Q: What is the target, and where does the binder sit?

A: It is an HRDC domain-containing protein from Chloroflexota. The site spans helices, strands and loops, mixing charged and aromatic side chains. Structures and outcomes here are computed by a model, so they are plausible but untested.

Q: The target's sequence is: MSSQTKESIEFELLTTSQQIADLARTLSAESDIAIDTESNSRHGYPEKVCLIQVATKSHVYLIDTLAVDDMAPFGEVLADESVMKVAQGAEYDVRCLDRQWGFRIRNLFDTAIAARFVGMERTGLSALIETLLGVTIPKLARLQKSDWARRPLSPEALSYAATDVSHLLDLRKILDSKLRALSRSTWAAEEFERTEDIRYTGPDPDTAFLSIKGSRKLNGQQKAVLKRLFSVREAEARQRDRPPYFVLPHETLLLLASEPKSDLASIPALKRQHRSRLGRQLRTAIQQGFTDPPIKNPPRSRGIPTTPITIERLQKLKKWRLKLGEQLTLDPALLWPMASLERLAKSPHTLDAELGSPDVRRWQREEFAAALGAALG

The starting minibinder is: RFDYDFDNEDERYAYFADKAWFFGINFDEDEFEDFLKFLDYAERNGLDSDKEIFSAIRRFADRRR

Predicted starting complex, target first:
Amino acid sequence: MSSQTKESIEFELLTTSQQIADLARTLSAESDIAIDTESNSRHGYPEKVCLIQVATKSHVYLIDTLAVDDMAPFGEVLADESVMKVAQGAEYDVRCLDRQWGFRIRNLFDTAIAARFVGMERTGLSALIETLLGVTIPKLARLQKSDWARRPLSPEALSYAATDVSHLLDLRKILDSKLRALSRSTWAAEEFERTEDIRYTGPDPDTAFLSIKGSRKLNGQQKAVLKRLFSVREAEARQRDRPPYFVLPHETLLLLASEPKSDLASIPALKRQHRSRLGRQLRTAIQQGFTDPPIKNPPRSRGIPTTPITIERLQKLKKWRLKLGEQLTLDPALLWPMASLERLAKSPHTLDAELGSPDVRRWQREEFAAALGAALG
Amino acid sequence: RFDYDFDNEDERYAYFADKAWFFGINFDEDEFEDFLKFLDYAERNGLDSDKEIFSAIRRFADRRR
């Protein structure tokens, strides 16, 4: 009799709203569940959540979100404070679930965040499973990059998705125990709460084009042209259901904005498309951009220290944070926000106001405010 | 090495930058070199998937504000 290999995880694929309603009732009785999602980020636009994985202590469920028309009962489980949701690096999932259905996660435990607070350097899922559980998971990059909107999903893709979620509850137990032993449970909990509060904010149409490498060096009129070109690519990407960089690369948009009299036929990315609807829309966008008001760069939010005393203070504060990280075996970035140190280096008399800043966590203030004041002095 | 079809780091940047702005996380040009440093850091920390890398990207962007 041949033995089964560890690559085979049993799961149930759910495709109907009734199955989701039944699952939600089952999940509401659990103390904790693991969740994960798969989106078609590399293949479609806008991206969609195409699969949700759920694990209990005893079962793995895969939800075909493209087939199910009423996901609301699952959203109620996500918001249910009596059920802990365990996820790995949940910020992306929180944004995607909010964008697609308006769902909120309450009672989150993020295994990547917890791992950071117990002093682990490698916090990726495969690394955590190997380090904490002694299990080696094969890295299957091609399955990670699958078109998750494709139907049917291959057996290999489904097995990969089920495996990703299946270890999270065991990781939580170990990480939670380590956090308690270090008296850092409340530190991690504050970070989980901040993750729960993340909301999807859509793109800002006035400034999104500034993400294009080289855009800030354009003059104001060229920026106005680029903004129009960016909008054309955005609309075309949505119409084609394909990521924007498959429509036109950033370098082509920049070239058209910087040399707007260019013959579109001579541009390699437009060789097949310059006479198409896209080509006409690009020509119109260039013409309209010429008549739009010139655009100025928005102010930068981050200051560089400019005086010798500010530079010296910032160096002292950085050294203080680095030493604290060595003492606690923690990444210094967890201990105090860099932007806060920069403001204090510039204006050390504002310490009391800085301790109340939204950037500064309650646990950071409680643990380090006195030491920070001393390091400033 | 990734199984991605990116030809160079400029395309990798563009993919993540386009994704960031879609979620309302703004990058500007001055962040490109810091973004490449972040991707190297993410790789060394075992953040293997786009999802894991992207979940860290807001912290990078917020650090620059």
């Amino acid at each position: 009799m041949s033995s089964q290999t560890k690559e085979s995880i049993e799961f149930e694929l759910l495709t109907t709203s009734q199955q989701i309603a039944d699952l939600a009732r089952t999940l509401s009785a659990e103390s904790d569940i693991a969740i994960d999602t798969e989106s078609n980020s590399r293949h479609g636009y806008p991206e969609k959540v195409c699969l949700i994985q759920v694990a209990t202590k005893s079962h793995v469920y895969l939800i075909d979100t493209l087939a199910v028309d009423d996901m609301a009962p699952f959203g109620e489980v996500l918001a249910d404070e009596s059920v802990m949701k365990v996820a790995q690096g949940a910020e992306y999932d929180v944004r995607c679930l909010d964008r697609q259905w308006g769902f909120r996660i309450r009672n989150l435990f993020d295994t990547a965040i917890a791992a950071r607070f117990v002093g682990m350097e490698r916090t990726g899922l495969s690394a955590l499973i190997e380090t904490l559980l002694g299990v080696t998971i094969p890295k299957l990059a091609r399955l990670q990059k699958s078109d998750w909107a494709r139907r049917p999903l291959s057996p290999e893709a489904l097995s990969y998705a089920a495996t990703d979620v299946s270890h999270l509850l065991d990781l939580r137990k170990i990480l939670d125990s380590k956090l308690r032993a270090l008296s850092r449970s409340t530190w991690a909990a504050e970070e989980f709460e901040r993750t729960e509060d993340i909301r999807y904010t859509g793109p800002d149409p006035d400034t999104a084009f500034l993400s294009i490498k080289g855009s800030r060096k354009l003059n104001g009129q060229q920026k106005a042209v680029l903004k129009r070109l960016f909008s054309v690519r955005e609309a075309e990407a949505r119409q084609r259901d394909r990521p924007p960089y498959f429509v036109l690369p950033h370098e082509t948009l920049l070239l058209l904005a910087s040399e707007p009299k260019s013959d579109l036929a001579s541009i390699p990315a437009l060789k097949r498309q310059h006479r198409s609807r896209l080509g006409r829309q690009l020509r119109t966008a260039i013409q309209q951009g010429f008549t739009d008001p010139p655009i100025k760069n928005p102010p930068r939010s981050r200051g560089i220290p400019t005086t010798p005393i500010t530079i010296e203070r910032l160096q002292k504060l950085k050294k203080w944070r680095l030493k604290l990280g060595e003492q606690l075996t923690l990444d210094p970035a967890l201990l105090w926000p860099m932007a806060s140190l920069e403001r204090l280096a510039k204006s050390p008399h504002t310490l009391d106001a800085e301790l109340g800043s939204p950037d500064v966590r309650r646990w950071q203030r409680e643990e380090f405010a006195a030491a920070l004041g001393a390091a400033l002095g | 090495r990734f199984d991605y079809d990116f030809d160079n780091e400029d395309e990798r940047y563009a993919y993540f930058a386009d994704k960031a702005w879609f979620f309302g996380i703004n990058f500007d040009e001055d962040e490109f070199e810091d973004f490449l440093k972040f991707l190297d850091y993410a790789e060394r920390n075992g953040l293997d998937s786009d999802k894991e890398i992207f979940s860290a990207i807001r912290r990078f962007a917020d650090r620059r504000r």

Each step edits the template, the best binder so far. The first puts glutamine in place of Asp18, proline in place of Phe27 and methionine in place of Phe32. Asp18 bonds to target Arg233 and His250, Phe27 grazes Leu210 and Ser211, and Phe32 rests on Lys213. What happens?

A: Predicted affinity rises, and this becomes the template. The binder shifts: Gln18 lies against target Tyr45, Pro27's backbone hydrogen-bonds to Ser211, and Met32 also meets Ser211. Proline may stiffen its loop usefully, though the edits share the credit.

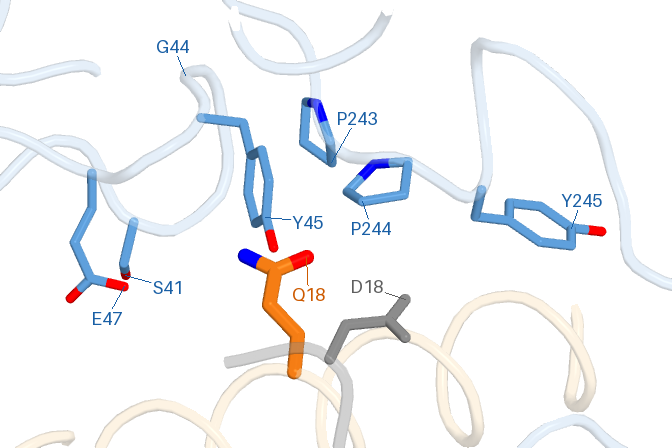
Glutamine (orange) in place of Asp18 (gray), near target Ser41, Tyr45 and Tyr245 (blue). These views use one predicted model apiece and draw its polar contacts as dashes; a bond that most other predictions lack is treated as absent in the text.

Q: What about aspartate in place of Tyr4, glutamate in place of Gln18, histidine in place of Trp21 and phenylalanine in place of Pro27? Tyr4 touches target Lys145, Gln18 Tyr45 and Pro27 Ser211, while Trp21 covers Pro203, Ala208, Ser211 and Phe230.

A: Predicted affinity is about level, so the template stays. Asp4 loses contact, Glu18 moves to target Pro244, His21 keeps Pro203 and Ala208, and Phe27 lacks the backbone bonds. The contacts don't explain why these losses cost so little.

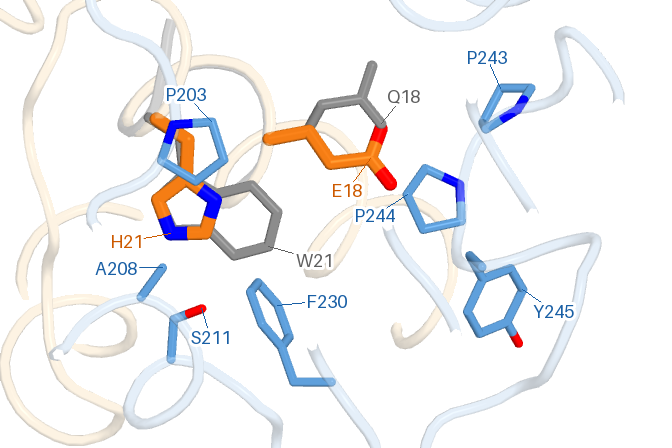
Histidine in place of Trp21 and glutamate in place of Gln18, with target Pro203, Ala208 and Pro244.

Q: And aspartate in place of Ala17, leucine in place of Phe23 and glutamate in place of Asp48? Ala17 brushes target Ser211, Phe23 lies on Glu91 and Tyr92, and Asp48 touches Lys139.

A: This comes out behind in the prediction. Asp17 bonds to target Ser211, and Glu48 to Ser126 and Lys139, but Leu23 retains only a backbone bond to Arg95. Losing the ring's packing may outweigh the polar gains.

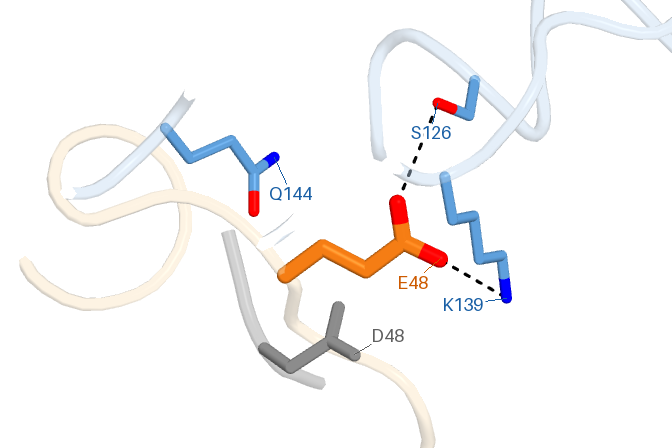
Glutamate in place of Asp48, beside target Ser126, Lys139 and Gln144.

Q: Next come glycine in place of Tyr4, aspartate in place of Tyr13 and serine in place of Lys51. Tyr4 touches target Lys145, Tyr13 bonds to Ser211's backbone and lies along Lys213, and Lys51 pairs with Asp36 and Asp93 beside Tyr92.

A: Predicted affinity falls. Gly4 and Asp13 hold nothing, and Ser51 only skims target Leu125 and Gln144. The missing ring at 13 and the missing charge facing the target's aspartates are plausible causes.

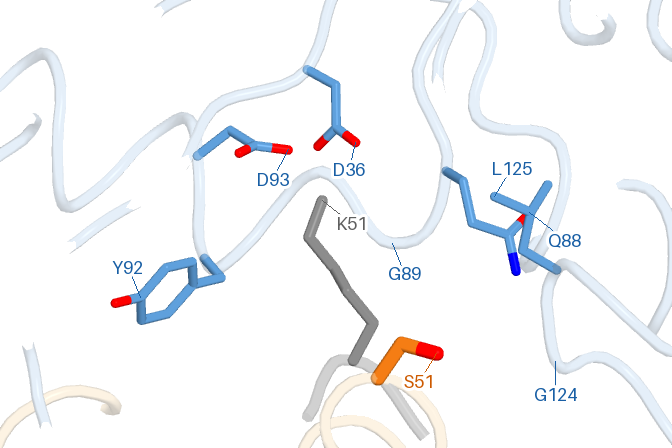
Serine in place of Lys51, with target Asp36, Tyr92 and Asp93.

Q: Suppose we put tryptophan in place of Tyr13, glutamine in place of Trp21 and asparagine in place of Asp28? Tyr13 holds target Ser211 and Lys213, Trp21 spans Pro203, Ala208, Ser211 and Phe230, and Asp28 grazes Leu210 and Ser211.

A: Predicted affinity hardly moves, and the template stands. Trp13 reproduces tyrosine's contacts, Gln21 touches target Pro203 and bonds to Ala208 and Ser211, and Asn28 remains peripheral. Hydrogen bonding may make up for lost bulk at 21.

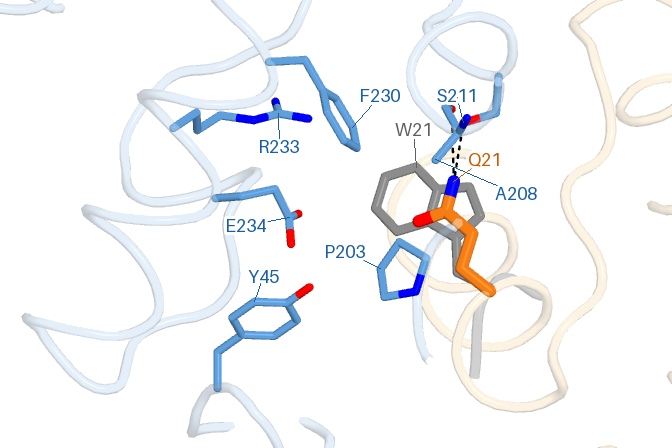
Glutamine in place of Trp21, among target Pro203, Ala208, Ser211 and Phe230.

Q: How about valine in place of Asp10, histidine in place of Phe22 and arginine in place of Lys51? Asp10 pairs with target Lys213 and touches Tyr245 and His250. Phe22 nestles among Glu47, Tyr92, Arg95, Cys96, Arg99 and Tyr200, and Lys51 pairs with Asp36 and Asp93.

A: Predicted affinity is far lower. Val10 keeps the packing but loses the salt bridge, Arg51 keeps its bridges, and His22 adds hydrogen bonds within the pocket. Those bonds may not repay the cost of taking a polar ring out of water.

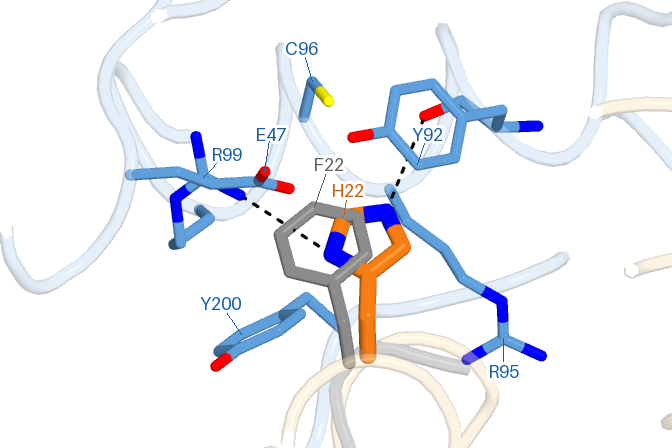
Histidine in place of Phe22, with target Glu47, Tyr92, Arg95 and Tyr200.

Q: What follows from leucine in place of Phe6, lysine in place of Glu31 and isoleucine in place of Glu33? Phe6 rests on target Arg42, Glu31 has no steady partner, and Glu33 pairs with Arg216.

A: The design comes out behind in the prediction. Leu6 scarcely reaches target Arg42, and Lys31 and Ile33 engage nothing. A flat ring probably suits arginine better than leucine does, though that edit isn't isolated.

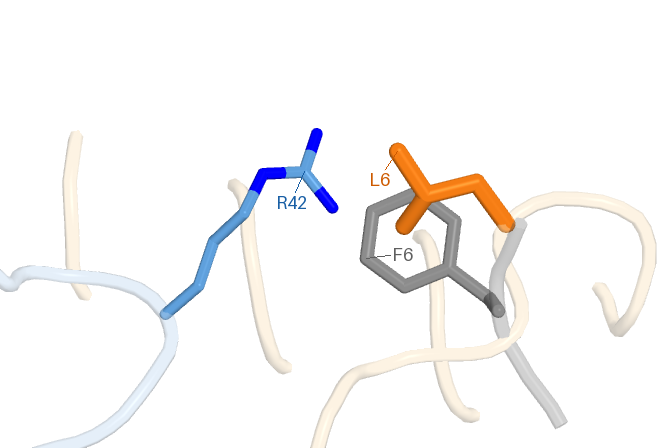
Leucine in place of Phe6, next to target Arg42.

Q: Take leucine in place of Tyr13, phenylalanine in place of Gln18 and glutamine in place of Glu33. The old residues meet target Ser211 and Lys213, Tyr45, and Arg216, respectively.

A: Predicted affinity falls steeply. Leu13 still touches target Lys213 but cannot bond to Ser211, Phe18 makes little contact with Tyr45, and Gln33 loses the salt bridge. Positions 13 and 18 may both need a hydrogen-bonding group.

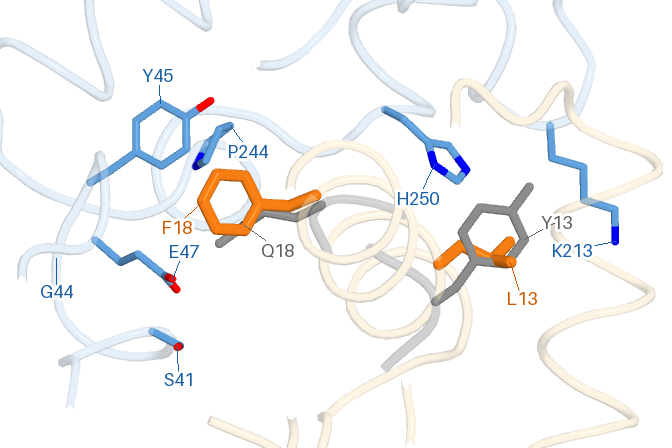
Phenylalanine in place of Gln18 and leucine in place of Tyr13, with target Tyr45 and Lys213.

Q: Now histidine in place of Trp21, asparagine in place of Asp28, glutamate in place of Leu47 and histidine in place of Phe54? Trp21 covers the target's Pro203 patch, Asp28 brushes Leu210 and Ser211, Leu47 has no steady partner, and Phe54 lies on Tyr92.

A: Predicted affinity is higher, and all these edits enter the template. His21 keeps target Pro203, Ala208 and the Ser211 bond, His54 stays on Tyr92, Asn28 remains marginal, and the binder's Glu47 is unengaged. Elsewhere, binder Asp62 pairs with target Arg116, and Arg59 no longer crowds that positive charge. This may help, but no single edit can be credited.

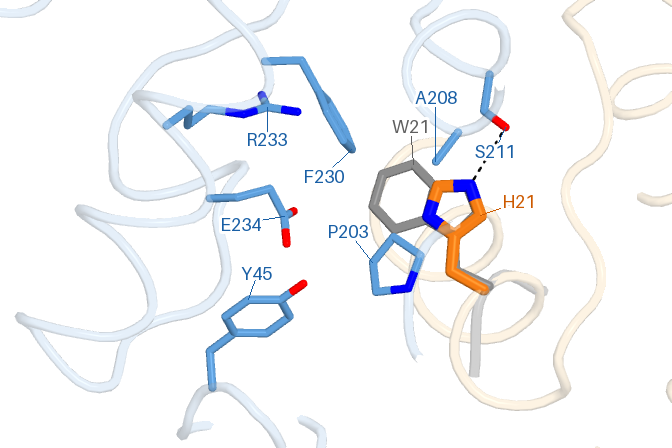
Histidine in place of Trp21, facing target Pro203, Ala208 and Ser211.

Q: What of aspartate in place of Tyr4, glutamine in place of Tyr15 and glutamine in place of Gly46? Both tyrosines now lean on target Arg42, Tyr15 also bonds to Ser41, and Gly46's backbone bonds to Lys139.

A: Predicted affinity is lower. Asp4 and Gln46 lose their partners, and Gln15 only grazes target Arg42. Since an earlier design tolerates Asp4, suspicion leans toward the lost ring at 15 or glycine's flexibility at 46.

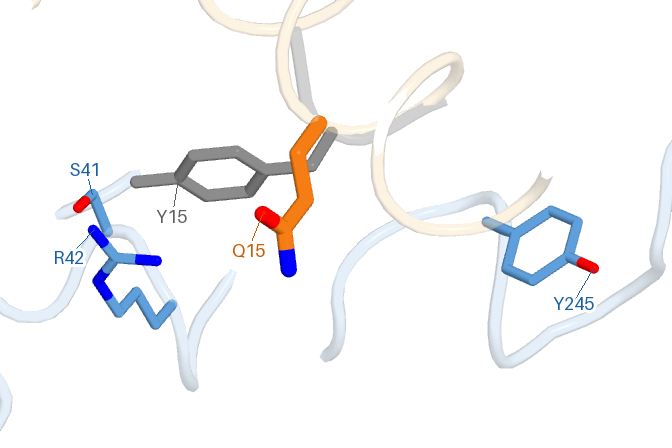
Glutamine in place of Tyr15, with target Ser41, Arg42 and Tyr245.

Q: Consider arginine in place of Lys19, methionine in place of Phe22 and isoleucine in place of Glu29. Lys19 bonds to target Ser41 and Glu47, Phe22 fills its pocket, and Glu29 hydrogen-bonds to the backbone of Leu210 and of Gly214 through Arg216.

A: It comes out far behind in the prediction. The binder shifts, with Arg19 holding target Glu47 and Tyr92, Met22 reaching only Tyr92 and Arg95, and Ile29 only Lys213. A poorly filled pocket and the lost hydrogen-bond network probably both matter.

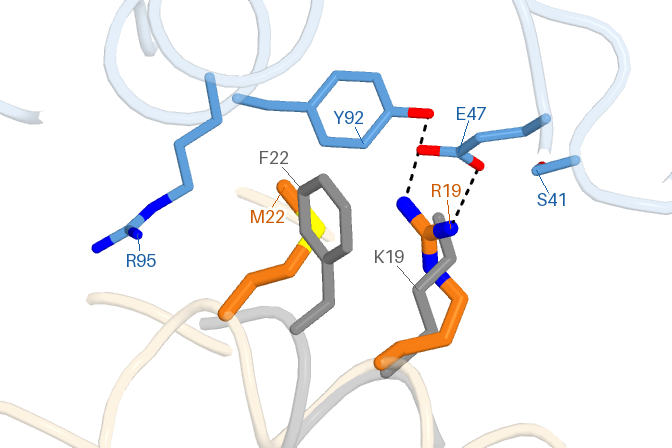
Methionine in place of Phe22 and arginine in place of Lys19, the old binder overlaid on the new pose, near target Glu47, Tyr92 and Arg95.

Q: And asparagine in place of Asp5, tryptophan in place of Tyr13 and tryptophan in place of Phe60? Asp5 pairs with target Lys145, Tyr13 holds Ser211 and Lys213, and Phe60 has no steady partner.

A: Predicted affinity rises, making this the template. Trp13 preserves tyrosine's contacts, while Asn5 and Trp60 have no lasting hold on the target. Binder Tyr4 gains packing against target Pro243 and Phe246, which may contribute; the edited residues' own contacts don't explain the gain.

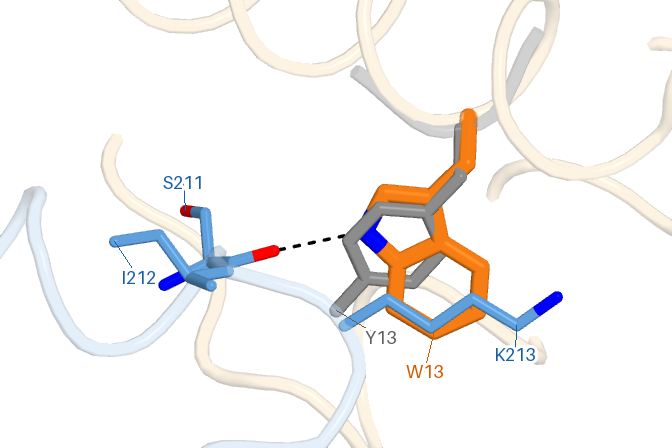
Tryptophan in place of Tyr13, alongside target Ser211, Ile212 and Lys213.

Q: Then leucine in place of Phe2, leucine in place of Phe23 and aspartate in place of Glu31? Phe2 lies against target Arg242 and Phe246, Phe23 against Glu91 and Tyr92, and Glu31 is free.

A: Predicted affinity falls. The leucines make only backbone bonds, Leu2 to target His43 and Leu23 to Arg95, and Asp31 stays free. Leucine likely cannot replace the broad face of either ring.

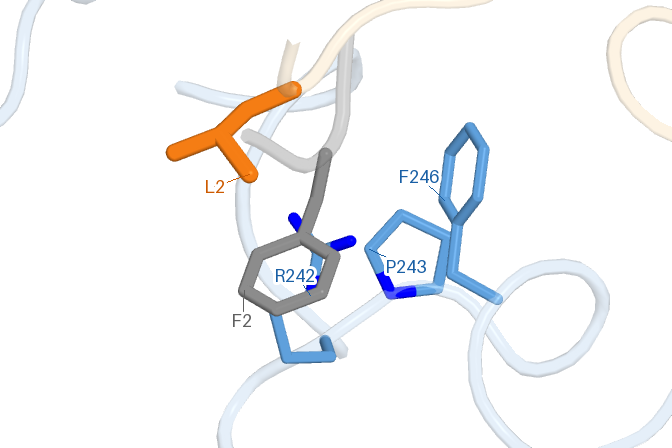
Leucine in place of Phe2, with target Arg242, Pro243 and Phe246.

Q: What happens with lysine in place of Glu9, alanine in place of Glu33 and glutamate in place of Asp50? The old residues form salt bridges with target Lys213, Arg216 and Arg42, respectively.

A: Predicted affinity is essentially unchanged, and the template remains. Lys9 and Ala33 lose contact, while Glu50 bonds to target Ser41. The old bridges may be dispensable, or offset by new ones from binder Asp3 and Lys51. That weakens the case against the earlier edits at 33.

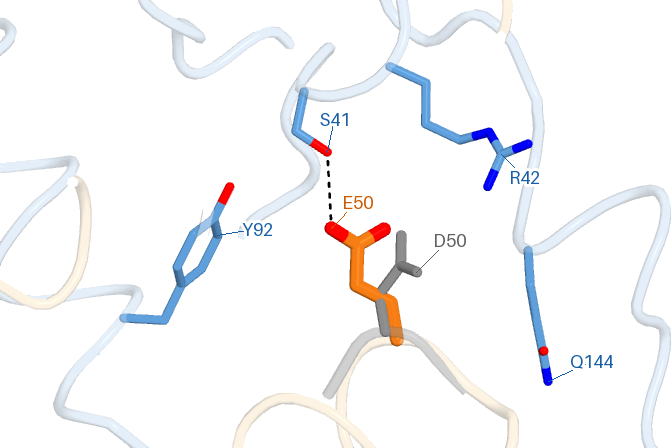
Glutamate in place of Asp50, near target Ser41 and Arg42.

Q: And glutamate in place of Phe2, isoleucine in place of Phe22, glutamine in place of Phe23 and serine in place of Met32? Phe2 touches target Arg242 and Phe246, Phe22 and Phe23 sit around Tyr92 and Arg95, and Met32 touches Ser211.

A: Predicted affinity is much lower. The binder moves: Glu2 loses contact, Ile22 keeps only target Tyr200, Gln23 skims Glu91 and Arg95, and Ser32 bonds to Lys213. Stripping away so much aromatic packing probably unseats it.

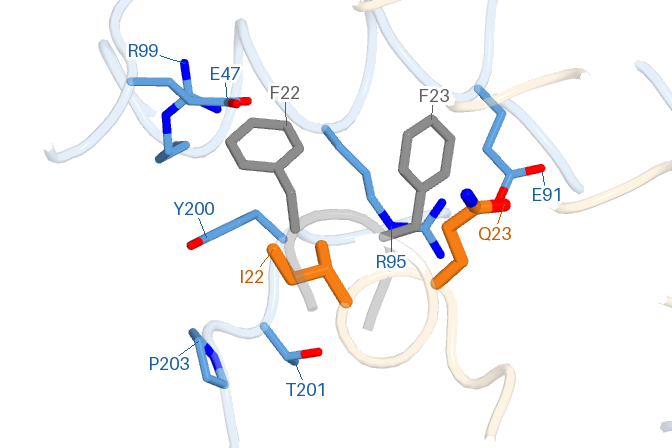
Isoleucine in place of Phe22 and glutamine in place of Phe23, with target Glu91, Arg95 and Tyr200.

Q: Which design is best overall?

A: The template from the twelfth step, which comes out far ahead of the start in the prediction, with a confidently modelled interface. It carries Asn5, Trp13, Gln18, His21, Pro27, Asn28, Met32, Glu47, His54 and Trp60.

Its sequence is: RFDYNFDNEDERWAYFAQKAHFFGINPNEDEMEDFLKFLDYAERNGEDSDKEIHSAIRRWADRRR

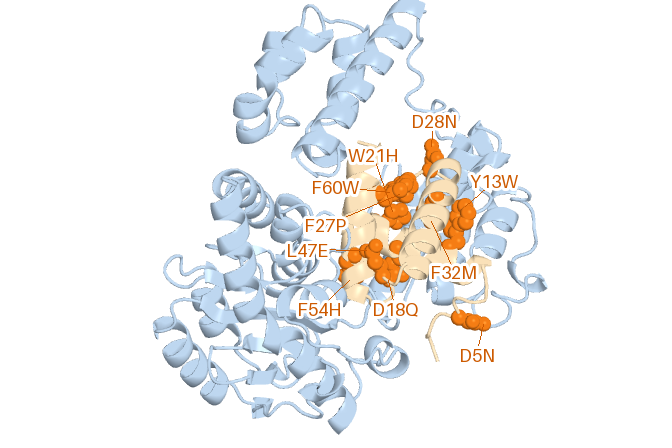
The final complex, target pale blue and binder pale orange, with side chains that differ from the start as orange spheres.

Q: What does this target want from a binder?

A: The edits come in groups, so each position's role is inferred. The predictions most clearly favor phenylalanine at binder positions 22 and 23, around target Tyr92 and Arg95. They also favor aromatic rings at 6 and 15 against Arg42 and at 2 against Phe246. Position 13 suits tyrosine or tryptophan, which can lie along Lys213 while donating a hydrogen bond to Ser211's backbone.

Among polar residues, the predictions favor Asp10 by target Lys213, Glu29 against the backbone around Gly214, Lys19 by Glu47, Lys51 by Asp36, and glutamine at 18. Position 21 accepts smaller polar side chains, and the salt bridges at 9, 33 and 50 look negotiable.

They disfavor trading the anchoring rings for aliphatic or polar side chains, even when hydrogen bonds appear in exchange, and putting hydrophobic residues at 10, 18 or 29.